# Binder substitutions against a Legionella 4-hydroxybenzoate synthetase

The target was 4-hydroxybenzoate synthetase from Legionella spiritensis.

Target sequence: MFTSKHFYSPLITNPPTELLPWLTHKESLTEKLRQLAGEAKLQVLSQKKVMAGWWERYVLNVQEEWVIQRDILMQACQISCWYARTIIPEQVFEANRHFFDRLRSESLGALVFHEPEITRNQFKYYAIDKESLEFYWPKRHEAINDDETLWVRWSEFALNRRFSFYLAEILLPGLLKVAR

Starting minibinder sequence: QDELLEELEELAKKMKGKNKKLLKSMAAQYRKYEEEADDDDDDDDDDEDEDDFKEFKLDVKMAIKALKKLI

This is the structural model for those sequences.
Amino acid sequence: MFTSKHFYSPLITNPPTELLPWLTHKESLTEKLRQLAGEAKLQVLSQKKVMAGWWERYVLNVQEEWVIQRDILMQACQISCWYARTIIPEQVFEANRHFFDRLRSESLGALVFHEPEITRNQFKYYAIDKESLEFYWPKRHEAINDDETLWVRWSEFALNRRFSFYLAEILLPGLLKVAR
Amino acid sequence: QDELLEELEELAKKMKGKNKKLLKSMAAQYRKYEEEADDDDDDDDDDEDEDDFKEFKLDVKMAIKALKKLI
Repeated sequence: MFTSKHFYSPLITNPPTELLPWLTHKESLTEKLRQLAGEAKLQVLSQKKVMAGWWERYVLNVQEEWVIQRDILMQACQISCWYARTIIPEQVFEANRHFFDRLRSESLGALVFHEPEITRNQFKYYAIDKESLEFYWPKRHEAINDDETLWVRWSEFALNRRFSFYLAEILLPGLLKVAR
Repeated sequence: QDELLEELEELAKKMKGKNKKLLKSMAAQYRKYEEEADDDDDDDDDDEDEDDFKEFKLDVKMAIKALKKLI
């Protein structure tokens, strides 16, 4: 799903009522999962430098040619609850390596809530389906029915009110099976 | 196979500025994936590279779809 009017043909739908508290939660999503499901297990799927593609350039408006892409899966009770992709422009990563090196062992949610230098500049949610690029990111790791509508939490964070980086959290169908 | 790469390259010819640069970079990356696929007979244990190519192709399809609307 695109964020600009020109590229975005939004699904004009309301999220499921049960999902809304997850979509609008402004504190740690991981802690909410731990409280409701009894556990939250982070699996780092990958972290690699990649060429900025269409999504980064037009949805995120990133100007850099290279970004660090970090993909994770959050699980509870052996069920996948959300997939998350963090996009860090290369210059942002290099200028702040000490901070971002901690992502190897910590969730971004934990880092954000414990770091006074980090602010959330934007936060929104939107629906995606098989016509959206983001829909296919978790499909490498999860069986997702092509008829599904998934919901994404999107955040722009800034380190020291200057260095922007981005988080997309794609809520998976298993979330409401383990946590209500 | 090369229908998508051809479409990408043809659209790049019609674009200017940053959009042209993006499409050219995607075409170069597409060709790199094709070269790696041709060599994978020597390297028989890497399904992740094939999945990366599939994901990249989706990115290419979305870029073409979006940028054609600007013409």

Every structure and outcome described here was computed, and none was measured.

## Helix 2 beside target R57 and Y58

The first variant carried L22F in binder helix 2, where leucine had packed against target R57 and Y58. Applied to the starting sequence, L22F was predicted to favor binding strongly. Phenylalanine kept both contacts and also reached target G53 and W54, although binder K65 lost its salt bridge to target E131. The broad ring probably covered this patch more fully, helped by the room a glycine leaves. This variant became the parent sequence.

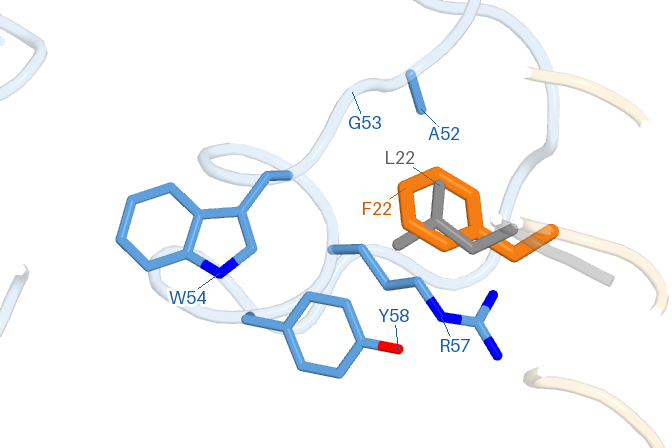
L22F beside target G53, W54, R57 and Y58, with the old side chain in gray, the new one in orange and target residues in blue. These views use one predicted model apiece and draw its polar contacts as dashes; the text counts only contacts that most of the models share.

## Along helix 3

Binder E48 only grazed target K48 and R140. When it underwent E48V, the complex was expected to form about as readily as before. Valine made no lasting target contact, while binder D49 gained a salt bridge to R140. The glutamate apparently contributed little, or its acidic neighbor made up for it. The parent sequence was kept.

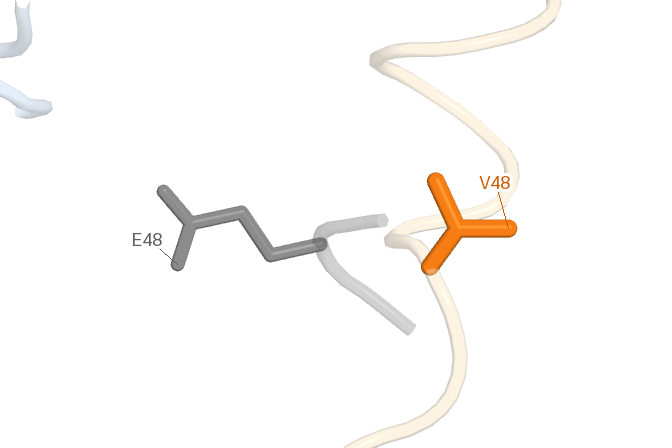
E48V, with the old binder laid onto the new pose and no target residue near enough to draw.

Farther along the helix, A66T replaced an alanine that rested on target W54. This substitution increased the binder's predicted affinity. Threonine still packed on the tryptophan and added a hydrogen bond to it. With both a methyl and a hydroxyl, it seems well suited to a residue that offers nonpolar surface as well as hydrogen-bonding groups. A66T joined L22F in the parent sequence.

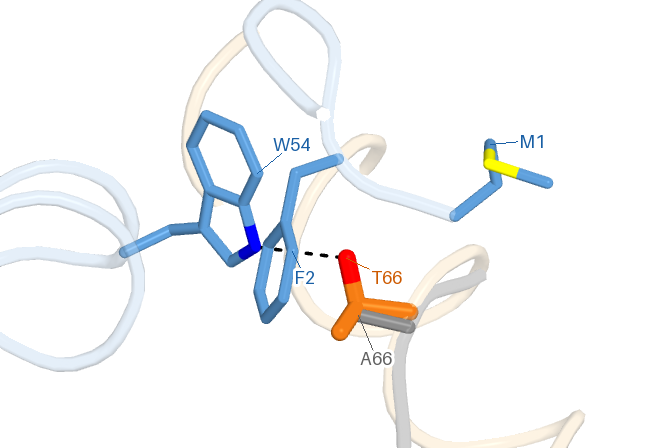
A66T beside target M1, F2 and W54.

## Around the target stretch from M51 to Y58

F22I exchanged the binder ring that lay across target G53, W54, R57 and Y58 for a branched aliphatic side chain. Applied to the parent sequence, it strongly disfavored binding in the prediction. Isoleucine touched only R57 and Y58, and a new hydrogen bond from binder E55 to target W137 did not compensate. Losing the reach to G53 and W54 was the likely cost, and F22 stayed.

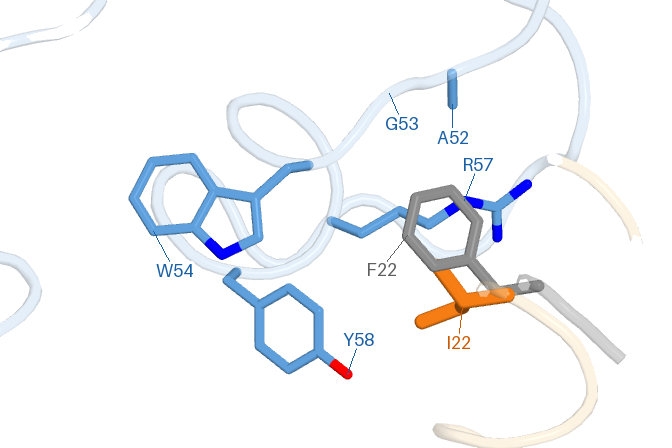
F22I beside target G53, W54, R57 and Y58.

In helix 3, binder F56 only brushed target M51. With F56I, the complex was predicted to form less readily. Isoleucine had no steady target contact, and the binder shifted. Binder D52 and E55 lost salt bridges to target K48 and R85, respectively, and binder D59 left target G53, while new contacts formed with target Y136, K139 and D146. So faint an original contact hardly explains this; the phenylalanine may have helped hold the binder's own helices in place. The substitution was dropped.

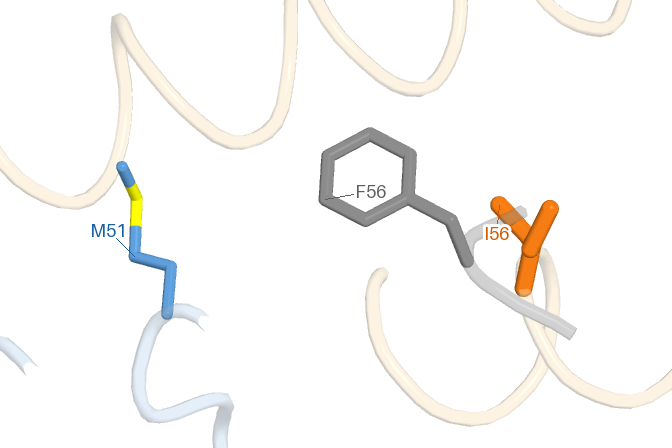
F56I beside target M51.

F22M put a flexible side chain in place of the binder ring on target G53, W54, R57 and Y58. The substitution sharply decreased predicted affinity. No reliable pose emerged, so the methionine's contacts could not be read. Together with isoleucine, it suggested that hydrophobic character alone was insufficient here and that a flat, rigid surface mattered. The parent sequence was unchanged.

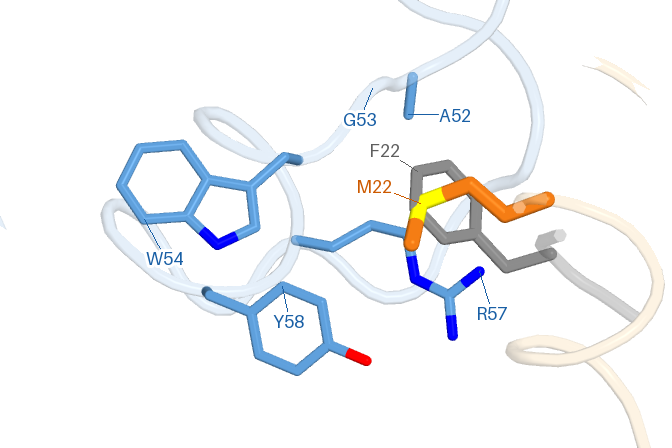
F22M beside target G53, W54, R57 and Y58.

## The surroundings of target W54 and Y58

M62Q altered a helix 3 methionine that, in the parent sequence, packed on target W54. It was predicted to favor binding. Glutamine lay against both W54 and target L133, and binder L67 gained a contact with target F2. No new hydrogen bond to the target appeared, so the benefit may have come from a closer fit at this end of the helix. M62Q was carried forward with L22F and A66T.

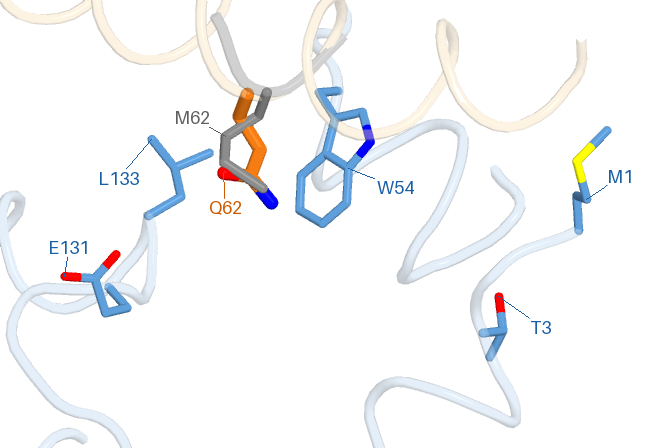
M62Q beside target W54, E131 and L133.

In helix 2, binder N19 packed on target Y58 and hydrogen-bonded to it. After N19H, the modelled complex formed about as readily as the parent's. Histidine reproduced both interactions, though binder L67 lost its contact with target F2. Either polar side chain could apparently serve the tyrosine, and N19 was retained.

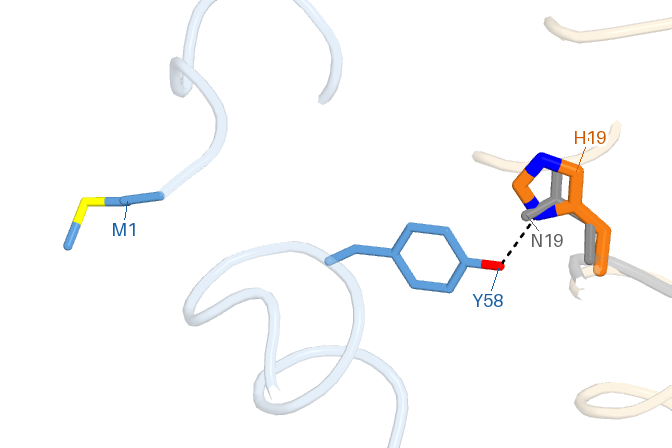
N19H beside target M1 and Y58.

D59S shortened a binder aspartate that packed on target G53 and hydrogen-bonded to the backbone of W54, close to the like charge of target E56. The substitution greatly decreased computed affinity. Serine touched target L133 instead, and the binder moved. Binder N19 lost its hydrogen bond to target Y58, F22 lost its packing on that tyrosine, and Q29 left target M51. New contacts with target E65, Y136 and K139 did not make up for this. The backbone hydrogen bond probably anchored the pose and was worth more than any relief from charge repulsion. D59 stayed.

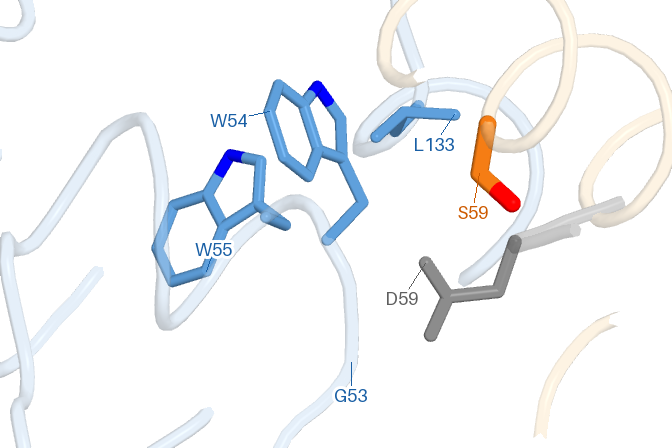
D59S beside target G53, W54, W55 and L133.

## The edge at target R140

D51G removed a binder side chain that leaned on target R140. Applied to the parent sequence, it was predicted to be roughly binding-neutral. Glycine made only a glancing contact with the arginine. Binder D52 and E55 already formed salt bridges with R140, which may have made this aspartate dispensable. The substitution was not adopted.

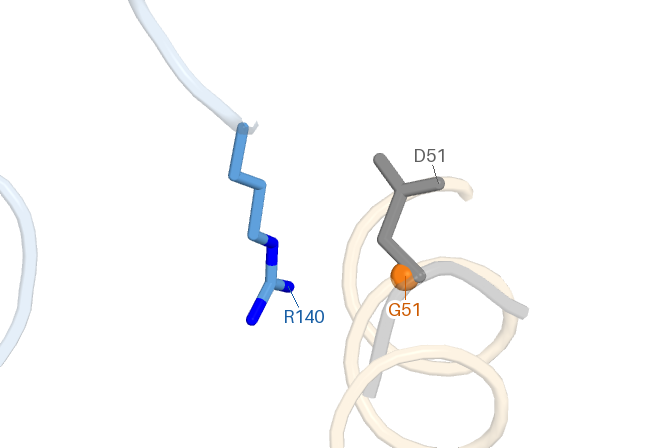
D51G beside target R140.

## The helical patch from target G53 to Y58

F22L restored the starting residue at the binder position that covered target G53, W54, R57 and Y58. The complex was expected to form far less readily. This variant yielded no trustworthy pose, although leucine had made identifiable contacts in the starting design, and the contacts do not explain that difference. The result nevertheless fitted the inference that this site prefers an aromatic ring, and F22 was kept.

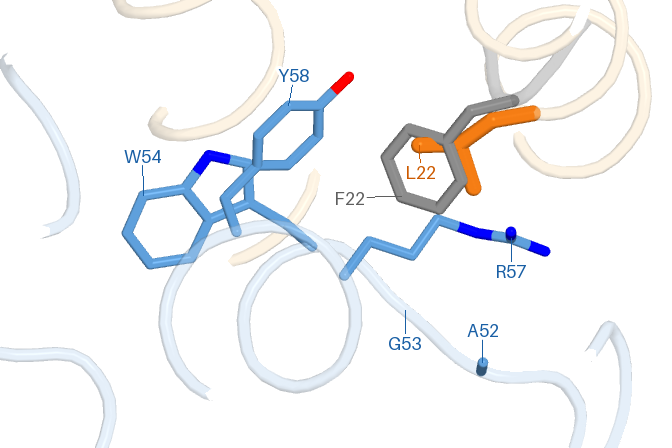
F22L beside target G53, W54, R57 and Y58.

D59Y placed a large aromatic residue where the binder's aspartate met target G53 and the backbone of W54. This substitution sharply lowered predicted affinity, and the variant could not be placed on the target with confidence. Tyrosine may have been too bulky, but the much smaller serine had also fared badly. The simplest shared explanation is that neither could reproduce the aspartate's backbone hydrogen bond. The parent sequence stood.

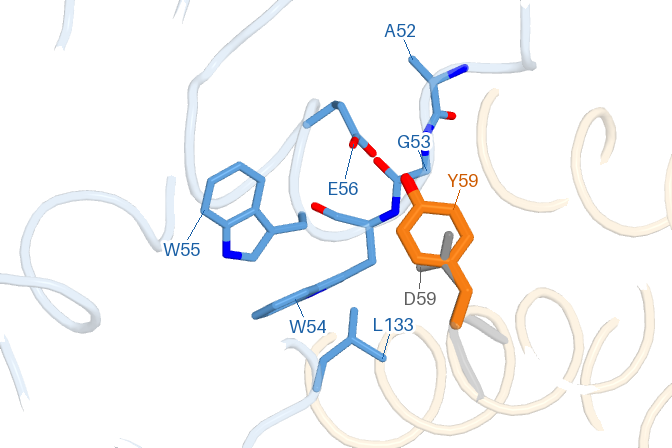
D59Y, laid onto the earlier design's pose, beside target G53, W54, E56 and L133.

One helical turn away, A63D introduced a charge at a binder alanine that packed on target W54. It was predicted to disfavor binding strongly. Aspartate still touched W54 and even hydrogen-bonded to its backbone, but the pose shifted. Binder N19 lost its hydrogen bond to target Y58, and binder L58 left target Y136. Accommodating a larger, charged group probably displaced the binder, showing how one new hydrogen bond can come at the expense of contacts elsewhere. The substitution was discarded.

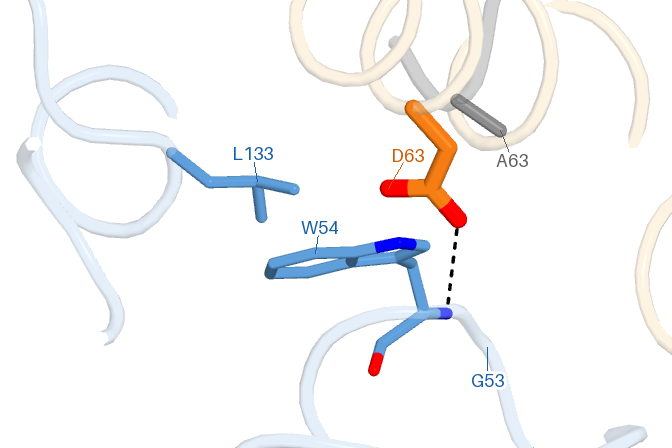
A63D, with the old binder laid onto the new pose, beside target G53, W54 and L133.

A63S added just a hydroxyl to the same alanine on target W54. With it, the complex was predicted to form less readily, though the penalty was smaller than with aspartate. Serine kept the packing without gaining a hydrogen bond to the target, while binder Q29 and L67 lost their contacts with target M51 and F2, respectively. Both substitutions suggested a snug site that prefers a small nonpolar group, so A63 remained.

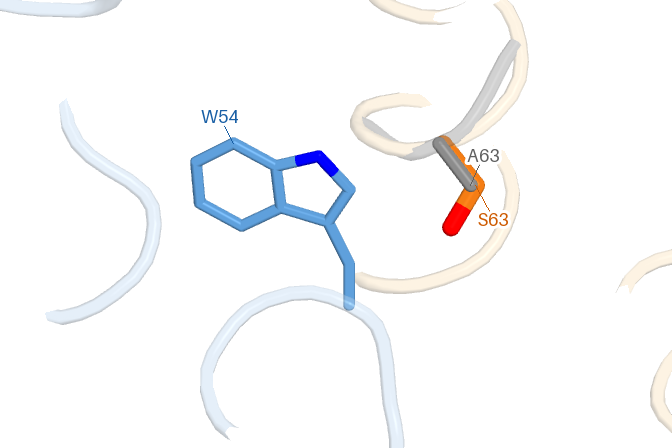
A63S beside target W54.

## Helix 3 beside target F2 and Y58

L67H replaced a binder leucine that packed on both target F2 and Y58. The substitution decreased the binder's modelled affinity. Histidine packed on Y58 and hydrogen-bonded to it but no longer touched F2, and binder Q62 lost its contact with target L133. A nonpolar side chain spanning the two aromatic residues appeared more useful than a polar bond to one, and L67 was retained.

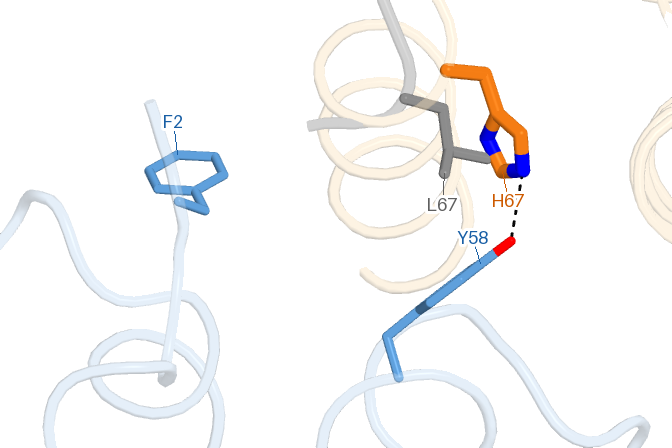
L67H beside target F2 and Y58.

## The interface as a whole

The best design combined L22F, A66T and M62Q. It was predicted to bind far better than the starting sequence, with a confidently modelled interface.

Final sequence: QDELLEELEELAKKMKGKNKKFLKSMAAQYRKYEEEADDDDDDDDDDEDEDDFKEFKLDVKQAIKTLKKLI

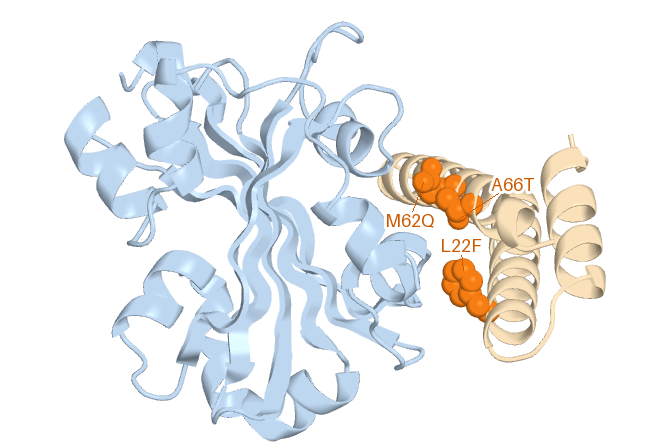
The final complex, with the target in pale blue, the binder in pale orange and side chains that differ from the start as orange spheres.

The predictions favored a binder built around target G53, W54, R57 and Y58. Binder position 22 was best served by phenylalanine spanning all four, and position 59 by aspartate bonding to the W54 backbone. Around that tryptophan, they favored glutamine at binder position 62, a small nonpolar alanine at 63 and a hydrogen-bonding threonine at 66. Leucine at 67 bridged target F2 and Y58, while position 19 accepted either asparagine or histidine as a partner for Y58.

Toward the basic edge of the target, binder D52 formed salt bridges with K48 and R140, and binder E55 with R85 and R140, although neither was substituted directly. Binder positions 48 and 51 tolerated the loss of their charges. The predictions argued against aliphatic residues at binder position 22, serine or tyrosine at 59, polar groups at 63, histidine at 67, and trading F56 for isoleucine, however little that ring touched the target.